# Substitutions in a minibinder against D,D-heptose 1,7-bisphosphate phosphatase

The target is bacterial D,D-heptose 1,7-bisphosphate phosphatase.

Target sequence: MKNKALFLDRDGTINVDYAYVYKTEDFKFVDGIVELCQKAQEKGYKIIVITNQSGVERGYYTFDDMNNFNEFMKSEFEKSGVKITDIYCCPYLEHPDRKPAPGMFIRAGKEHNIDMKNSVSTGDKKRDIDAARASGIVKNFLFSDKEEADYQTVKKLTDIIQYL

Starting binder sequence: MDYDRLSEQEQVKLYFEYVFEGIRREARRRGSRRARRRARAAVEELWALARRASETRDVRAFRRAADRLLRRFRR

A model of the two together, with the target as the first chain:
Amino acid sequence: MKNKALFLDRDGTINVDYAYVYKTEDFKFVDGIVELCQKAQEKGYKIIVITNQSGVERGYYTFDDMNNFNEFMKSEFEKSGVKITDIYCCPYLEHPDRKPAPGMFIRAGKEHNIDMKNSVSTGDKKRDIDAARASGIVKNFLFSDKEEADYQTVKKLTDIIQYL
Amino acid sequence: MDYDRLSEQEQVKLYFEYVFEGIRREARRRGSRRARRRARAAVEELWALARRASETRDVRAFRRAADRLLRRFRR
């Protein structure tokens, strides 16, 4: 039996984003993300993070900086009973894993035996949705204040709960 | 894509890249240990400006302050 997952972008969806966030003292959850993850977990969804991290290739922060931030994020979720199943990062400017290419989603689907068609994704950028669609996910939510043609948008992350 | 059609977050990130690269290029041109230390301090200030922009939602103030930072660094 395959698993279902909630696939999440990191910056701008999990944590407040201002530019190339890497310092743990700057970590702040986006409103609604913890509740969304709690509800998804209650319904048996695995929580998987899919993130472009080109700041590494650009030299703005290191792999160690990126990993430390990700571990801090996991520990912050654990305080609220949320387990992050896995985190997939693309540190490159050009790579089959870099969103909007679906490589990280596809690999996560294989590694965690995910039923992509019955999974859910959200991210705050069109490329998050485009990558998720290309991987076979059909319930994809653009987290945005603005309606966008060709995208299902939510203004609150908790609005996604009804689709779980 | 037209800069003015980008989200506020995208506009901050794009201008952050511009200023960061400007600081890095100038530090390389000078080549000294002192220039590298000053560059590290300048990029820390750039992060602080970006952090403030996310709080205030004021992209134009960010661009002005980041531009002033780059000019000061190049002097």
């Amino acid at each position: 039996m395959k698993n279902k997952a909630l696939f999440l972008d990191r910056d701008g969806t999990i944590n407040v984003d201002y530019a190339y966030v890497y310092k743990t003292e700057d970590f702040k959850f986006v409103d609604g993300i913890v509740e969304l993850c709690q509800k998804a977990q209650e319904k048996g969804y695995k929580i998987i993070v899919i993130t472009n991290q080109s700041g590494v290739e650009r030299g703005y922060y290191t792999f160690d900086d990126m990993n430390n931030f990700n571990e801090f994020m996991k520990s912050e979720f654990e305080k609220s009973g949320v387990k992050i199943t896995d985190i997939y990062c693309c540190p490159y400017l050009e790579h089959p894993d870099r969103k909007p290419a679906p490589g990280m989603f596809i690999r996560a689907g294989k590694e965690h035996n995910i039923d992509m068609k019955n999974s859910v994704s959200t991210g705050d950028k069109k490329r998050d949705i485009d990558a998720a669609r290309a991987s076979g996910i059909v319930k994809n939510f653009l987290f945005s204040d603005k309606e966008e043609a060709d995208y299902q948008t939510v203004k609150k992350l908790t609005d996604i709960i009804q689709y779980l | 894509m037209d800069y003015d059609r980008l989200s506020e977050q995208e506009q901050v990130k794009l201008y952050f890249e511009y200023v960061f690269e400007g600081i890095r290029r100038e530090a390389r041109r000078r080549g000294s240990r002192r220039a590298r230390r000053r560059a590290r301090a300048a990029v820390e200030e750039l992060w602080a400006l970006a952090r403030r922009a996310s709080e205030t939602r004021d992209v134009r103030a960010f661009r002005r302050a980041a531009d002033r930072l780059l000019r000061r660094f190049r002097r």

Nothing here was measured in the laboratory: all structures and effects on binding are computed predictions.

## Step 1: R24Y

The substitution is R to Y at position 24, in the binder's first helix, where arginine hydrogen-bonds to the backbone of target R58. The variant is a far poorer predicted binder than the parent sequence (here the starting design) and is set aside. It has no reliable placement on the target. Tyrosine probably cannot reproduce the reach and hydrogen-bond geometry of arginine.

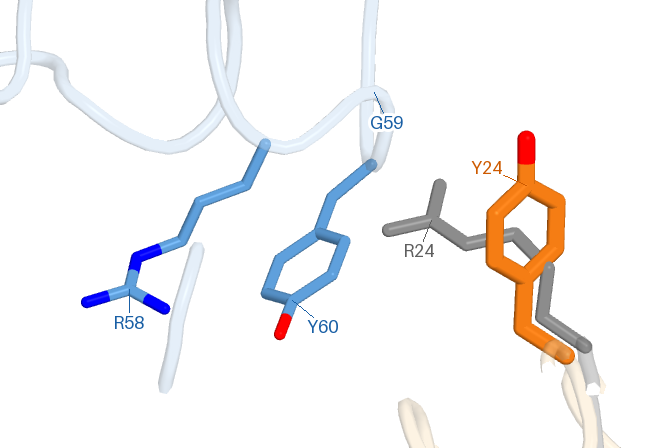
R24Y beside target R58, G59 and Y60, with the old side chain in gray, the new one in orange and target residues in blue. Here and below, any dashes link polar atoms that lie close in one sampled model; only those that persist from model to model count as bonds in the text.

## Step 2: W47R

This step changes W to R at position 47, in the second helix. The tryptophan lies against target Y18, Y22 and Y60 and hydrogen-bonds to the backbone of A19 and Y20. The substitution is predicted to be tolerated, with no clear gain, so the parent sequence stays. Arginine still rests on target Y22 and bonds to the backbone of Y20 and Y60, which may offset the lost aromatic surface.

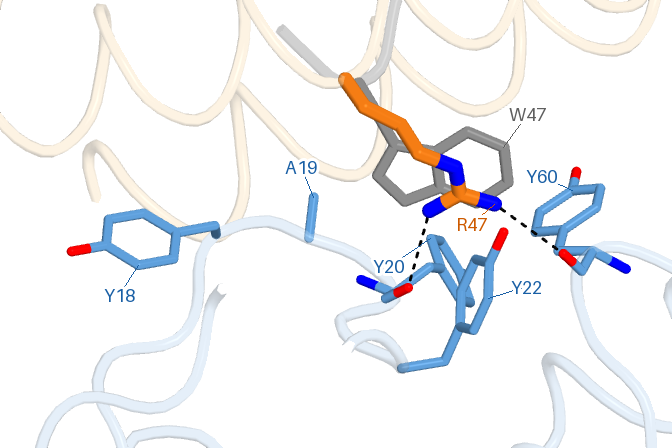
W47R among target Y18, A19, Y20, Y22 and Y60.

## Step 3: E44K

E to K at position 44 reverses the charge of a second-helix residue that forms a salt bridge with target K23. The modelled interaction gets weaker, and the change is dropped. The new lysine makes no lasting target contact, presumably because an attraction has become a pairing of like charges.

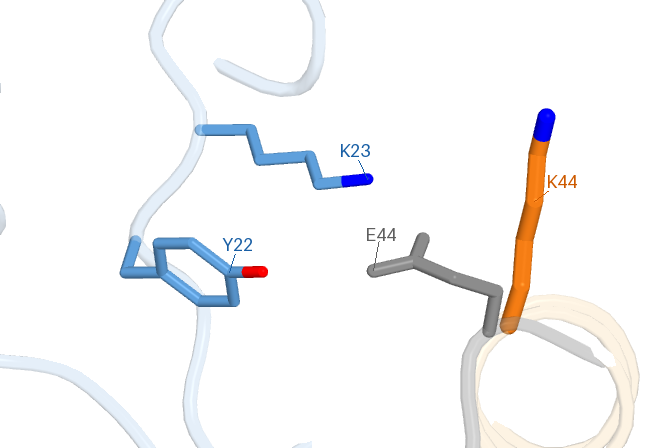
E44K near target Y22 and K23.

## Step 4: Q9K, E17K and W47Y

The substitutions are Q to K at position 9, E to K at position 17 and W to Y at position 47. In the first helix, binder Q9 touches target D17 and bonds to its backbone. Binder E17 hydrogen-bonds to target Y20, forms a salt bridge with R58 and lies against both, as well as Y60. Binder W47 sits among the target tyrosines.

The combination is predicted to be severely damaging and is discarded. No dependable complex emerges. A lysine facing target R58 is a plausible cause, but the effects cannot be separated.

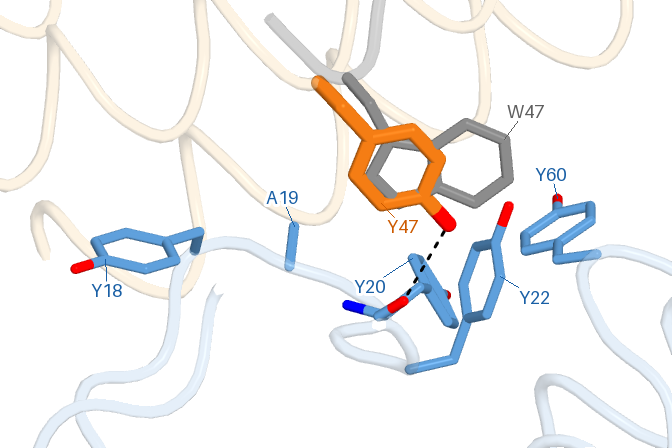
W47Y with target Y18, A19, Y20, Y22 and Y60.

## Step 5: F16V, R24Q and S54I

This step combines F to V at position 16, R to Q at position 24 and S to I at position 54. Binder F16, in the first helix, rests on target A19, Y20 and Y60, while binder R24 bonds to the backbone of target R58. Binder S54, late in the second helix, touches target Y18.

The result is a poorer predicted binder, and the parent sequence stands. Valine only grazes target Y20, glutamine has no persistent partner, and isoleucine lies against target Y18. Binder E55 also reaches that tyrosine, but the hydrogen bond from binder E21 to target Y60 disappears. The shorter side chains at 16 and 24 may be responsible, although neither is tested alone.

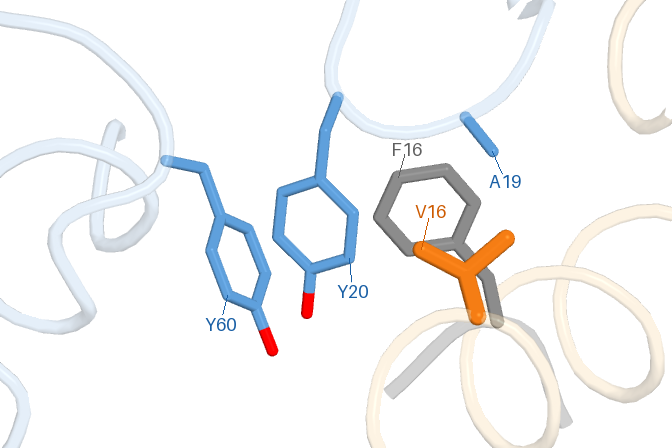
F16V beside target A19, Y20 and Y60.

## Step 6: R51S

R to S at position 51 replaces a second-helix arginine that lies against target Y18 and forms a salt bridge with D26, while sitting near the like-charged K23. The modelled interaction gets much weaker, so arginine is retained. The variant's position on the target is uncertain. Serine is probably too short to cover the tyrosine, and it has no charge to offer the aspartate.

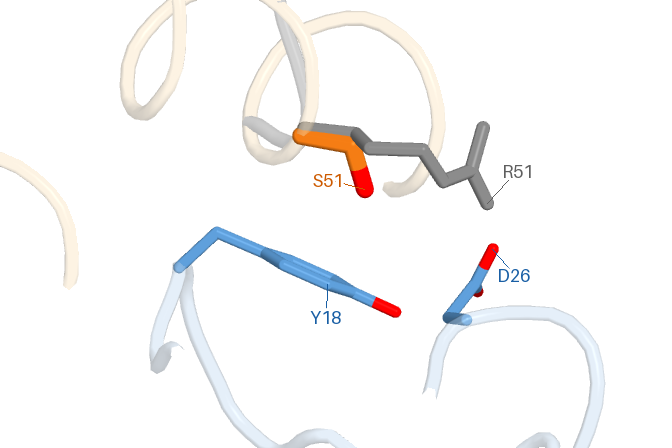
R51S near target Y18 and D26, with the variant overlaid on the parent's pose.

## Step 7: E17P, A50P and R51H

Here the changes are E to P at position 17, A to P at position 50 and R to H at position 51. Binder E17 engages target Y20, R58 and Y60, binder A50 in the second helix touches target Y18, and binder R51 contacts target Y18 and D26.

This variant is a much poorer predicted binder and is not kept. It yields no trustworthy binding arrangement. Prolines could distort both helices, and the charged partners of target R58 and D26 are removed at once.

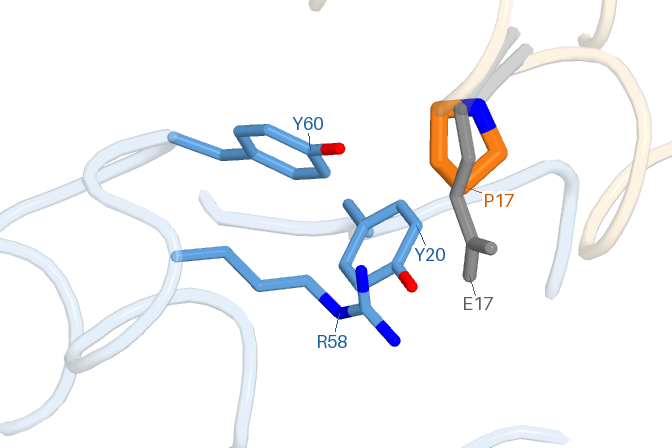
E17P near target Y20, R58 and Y60, with the variant overlaid on the parent's pose.

## Step 8: Q9R and A50S

Q to R at position 9 accompanies A to S at position 50. The glutamine contacts target D17, and the alanine touches target Y18. The pair is predicted to be strongly damaging and is left behind. No well-defined complex remains to show why, and neither substitution can be singled out.

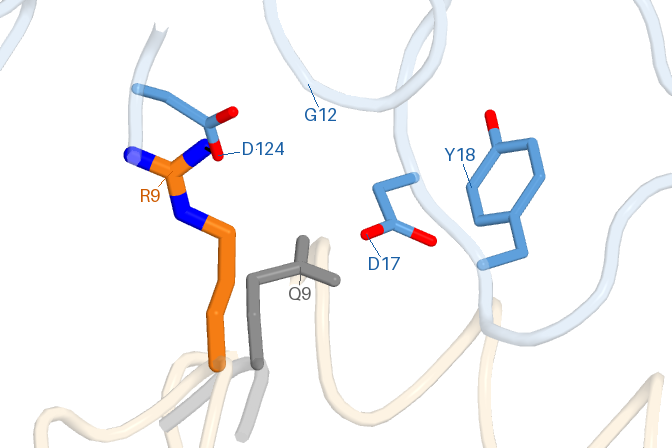
Q9R near target G12, D17, Y18 and D124.

## Step 9: E17K and E44L

The substitutions are E to K at position 17 and E to L at position 44, whose glutamates pair with target R58 and K23, respectively. The modelled interaction weakens sharply, and the parent sequence is unchanged. The binder cannot be placed with confidence. Both salt bridges become impossible, and the added positive charge may repel target R58.

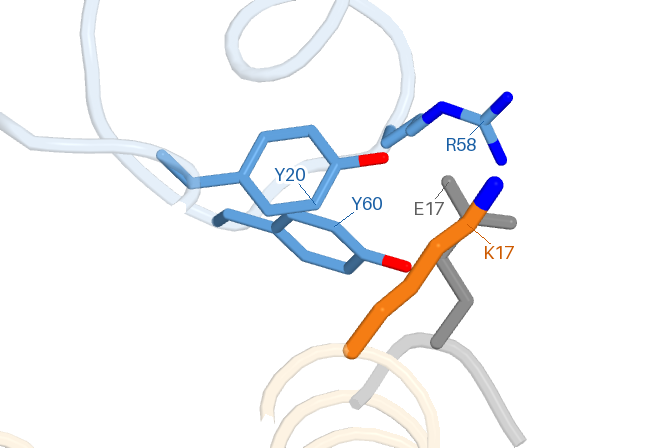
E17K beside target Y20, R58 and Y60.

## Step 10: F16Y and E17F

Neighbouring residues change: F to Y at position 16 and E to F at position 17. Both originally touch target Y20 and Y60, with the phenylalanine also reaching A19 and the glutamate R58. A far poorer predicted binder results and is set aside. Its docking is unreliable. Phenylalanine cannot supply the glutamate's polar bonds, and the extra hydroxyl at 16 might crowd the site.

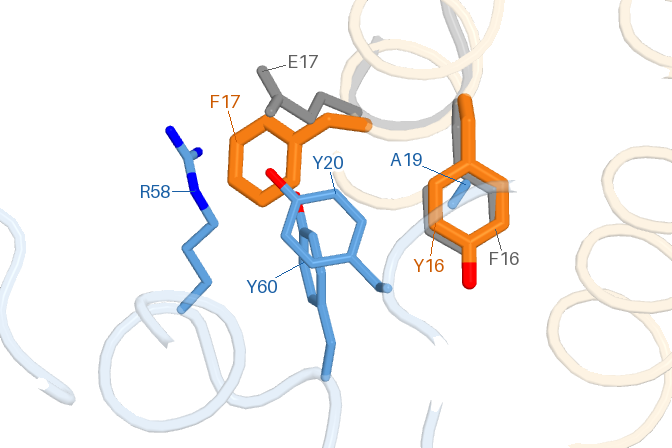
F16Y and E17F near target A19, Y20, R58 and Y60, with the variant overlaid on the parent's pose.

## Step 11: E17K and E21M

E to K at position 17 is paired with E to M at position 21. Binder E17 bonds to target Y20 and R58, and binder E21, a helical turn away, hydrogen-bonds to target Y60. Together the changes are predicted to be highly damaging, and they are dropped. Again there is no convincing complex. Every variant lacking binder E17 has fared this way, suggesting that its charge matters, though each carries other substitutions.

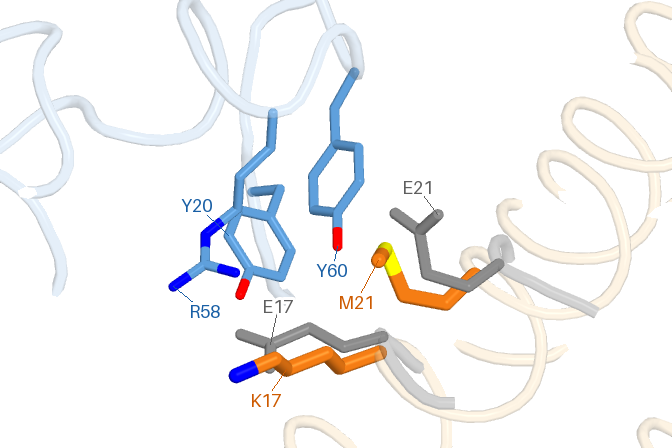
E17K and E21M beside target Y20, R58 and Y60.

## Step 12: S54I

S to I at position 54 is made alone, at a serine that touches target Y18. The modelled interaction gets stronger, and this variant becomes the parent sequence. Isoleucine lies against target Y18, joined by binder E55, while binder W47 and A50 draw away from that ring. A larger nonpolar side chain probably covers the tyrosine better. The loss in step 5 therefore likely comes from the accompanying substitutions.

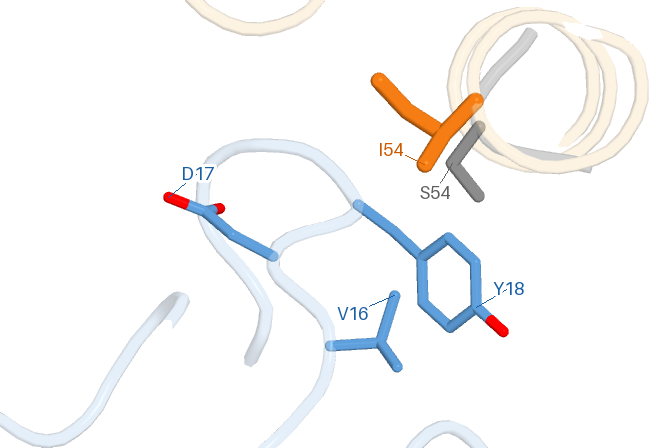
S54I near target V16, D17 and Y18.

## Step 13: Q9S, W47R and A50S

This step makes Q to S at position 9, W to R at position 47 and A to S at position 50. In the current parent sequence, binder Q9 touches target D17 and hydrogen-bonds to K125. Binder W47 bonds to the backbone of target A19 and Y20 and rests on Y22 and Y60. Binder A50 only brushes target Y18 and A19.

The combination is predicted to be advantageous, and all three substitutions are carried forward. Binder S9 hydrogen-bonds to target D17, and binder S50 to the backbone of target Y18. Binder R47 bonds to the backbone of target Y20 and Y60 while lying on Y22. This polar fit may outweigh the new proximity of binder K13 to the like-charged target K125. No single change earns the credit: W47R alone was neutral in step 2, and A50S was part of a damaging pair in step 8.

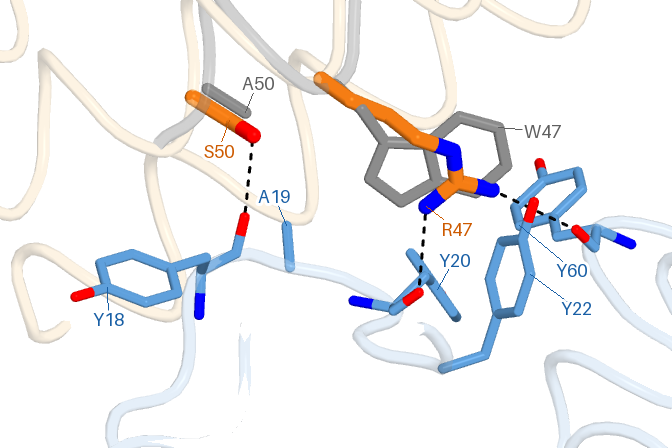
W47R and A50S among target Y18, A19, Y20, Y22 and Y60.

## Step 14: V12S and F16L

In the first helix, V to S at position 12 accompanies F to L at position 16. The valine makes marginal contact with target A19, and the phenylalanine rests on target A19, Y20 and Y60. The variant is a far poorer predicted binder and is not adopted. Its placement is unresolved. Reduced nonpolar coverage of this patch is a possible cause, with either change contributing.

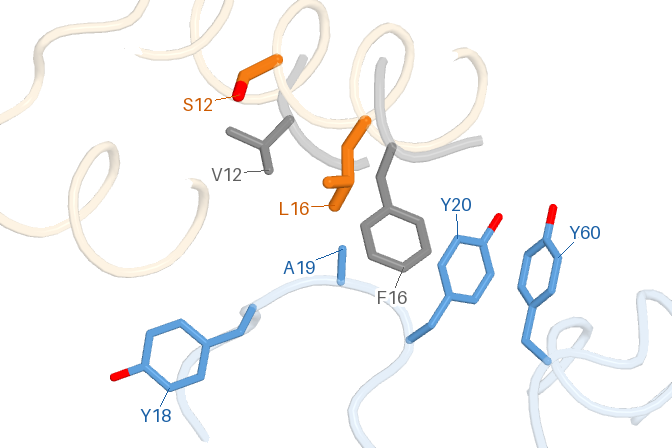
V12S and F16L near target Y18, A19, Y20 and Y60.

## Step 15: E21L and E55Y

The changes are E to L at position 21 and E to Y at position 55. Binder E21 touches and hydrogen-bonds to target Y60, while binder E55 lies against target Y18. The modelled interaction becomes much weaker, so both glutamates stay. No reliable complex is obtained. Leucine cannot keep the hydrogen bond, and tyrosine may crowd target Y18, but their shares are unknown.

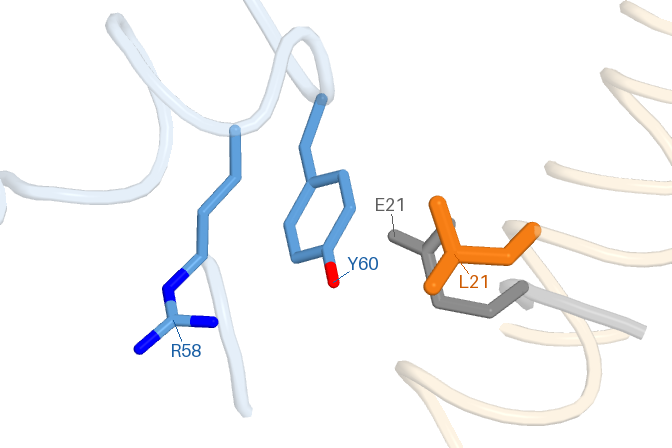
E21L beside target R58 and Y60.

## Step 16: R71A

R to A at position 71 alters a third-helix residue with no sustained target contact. The substitution is predicted to be neutral, and the parent sequence is retained. Alanine likewise has no target partner, as fits a position outside the interface.

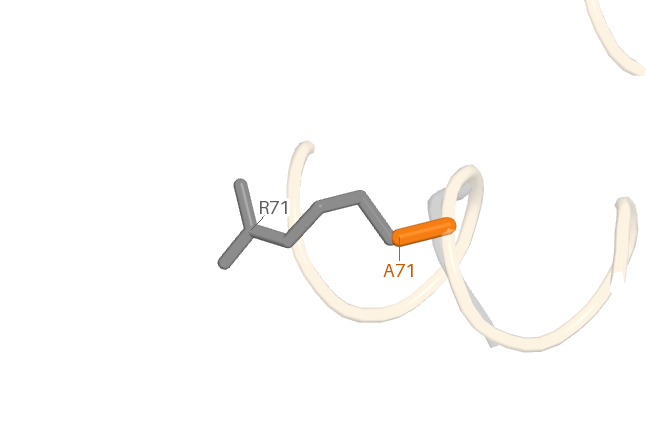
R71A, with no target residue close enough to be drawn.

## Step 17: E8L and F20M

E to L at position 8 joins F to M at position 20, both in the first helix. The glutamate has no regular target contact, and the phenylalanine rests on target Y60. The variant is a better predicted binder and becomes the parent sequence.

Leucine stays clear of the target, while methionine keeps the contact with Y60. Binder R24 gains a hydrogen bond to the backbone of target G59, and binder E10 and K13 lose their contacts with target K125 and A19, respectively. Flexible methionine may let the helix settle closer to this loop, although a contribution from leucine cannot be excluded.

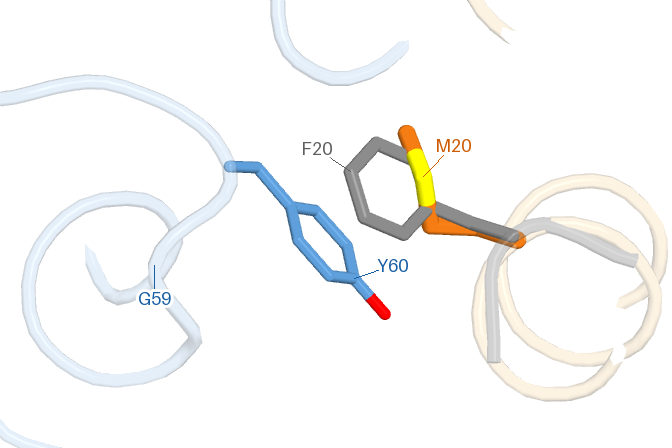
F20M beside target G59 and Y60.

## Step 18: R51K

R to K at position 51 replaces the arginine that lies against target Y18 and pairs with D26. The change is predicted to be tolerated without clear benefit, so arginine stays. Lysine preserves both interactions. Set against the serine of step 6, this suggests that length and positive charge are what the position needs.

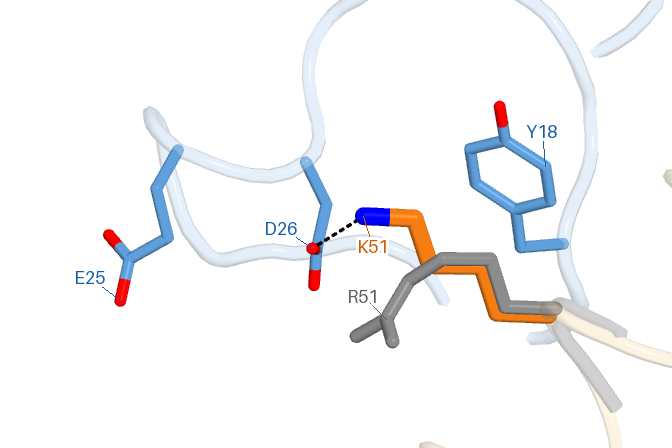
R51K near target Y18, E25 and D26.

## The resulting design

The best design is the product of step 17, carrying E8L, Q9S, F20M, W47R, A50S and S54I. It is a far better predicted binder than the starting design, and its interface is modelled with confidence.

Final binder sequence: MDYDRLSLSEQVKLYFEYVMEGIRREARRRGSRRARRRARAAVEELRALSRRAIETRDVRAFRRAADRLLRRFRR

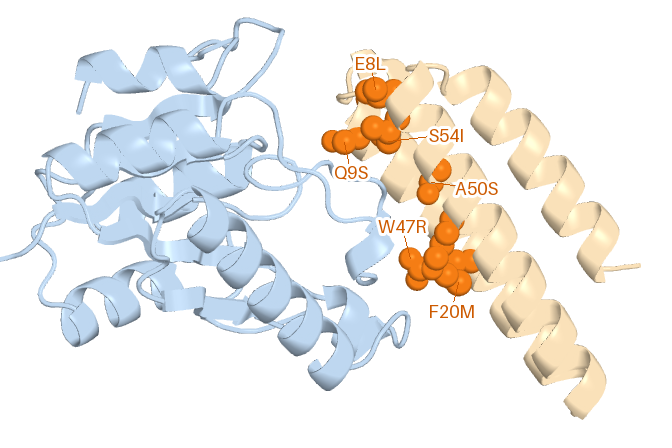
The whole final complex, with the target in pale blue, the binder in pale orange and side chains that differ from the start as orange spheres.

## What the predictions favor

The predictions favor a binder that covers the tyrosine-rich target loops around Y18, Y20, Y22 and Y60 and complements the nearby charges. Nonpolar coverage comes from binder F16 on target A19, Y20 and Y60, binder M20 on target Y60, and binder I54 on target Y18. Of these, only the isoleucine is shown to help on its own.

The favored charges are a long basic side chain at binder position 51 for target D26, and acids at binder positions 44 and 17 for target K23 and R58. Hydrogen bonds to the target backbone come from arginine at 24, arginine at 47 (where tryptophan also serves) and serine at 50. Binder E21 and E55 bond to target Y60 and Y18, respectively. The final model also pairs binder K13 with target D17 and binder R57 with target D145, though neither position is varied.

Single substitutions argue against tyrosine at binder position 24, lysine at 44 and serine at 51. Combined substitutions argue, less directly, against replacing binder F16, E17 or E21, placing a basic residue at 9, or putting proline in the interface helices.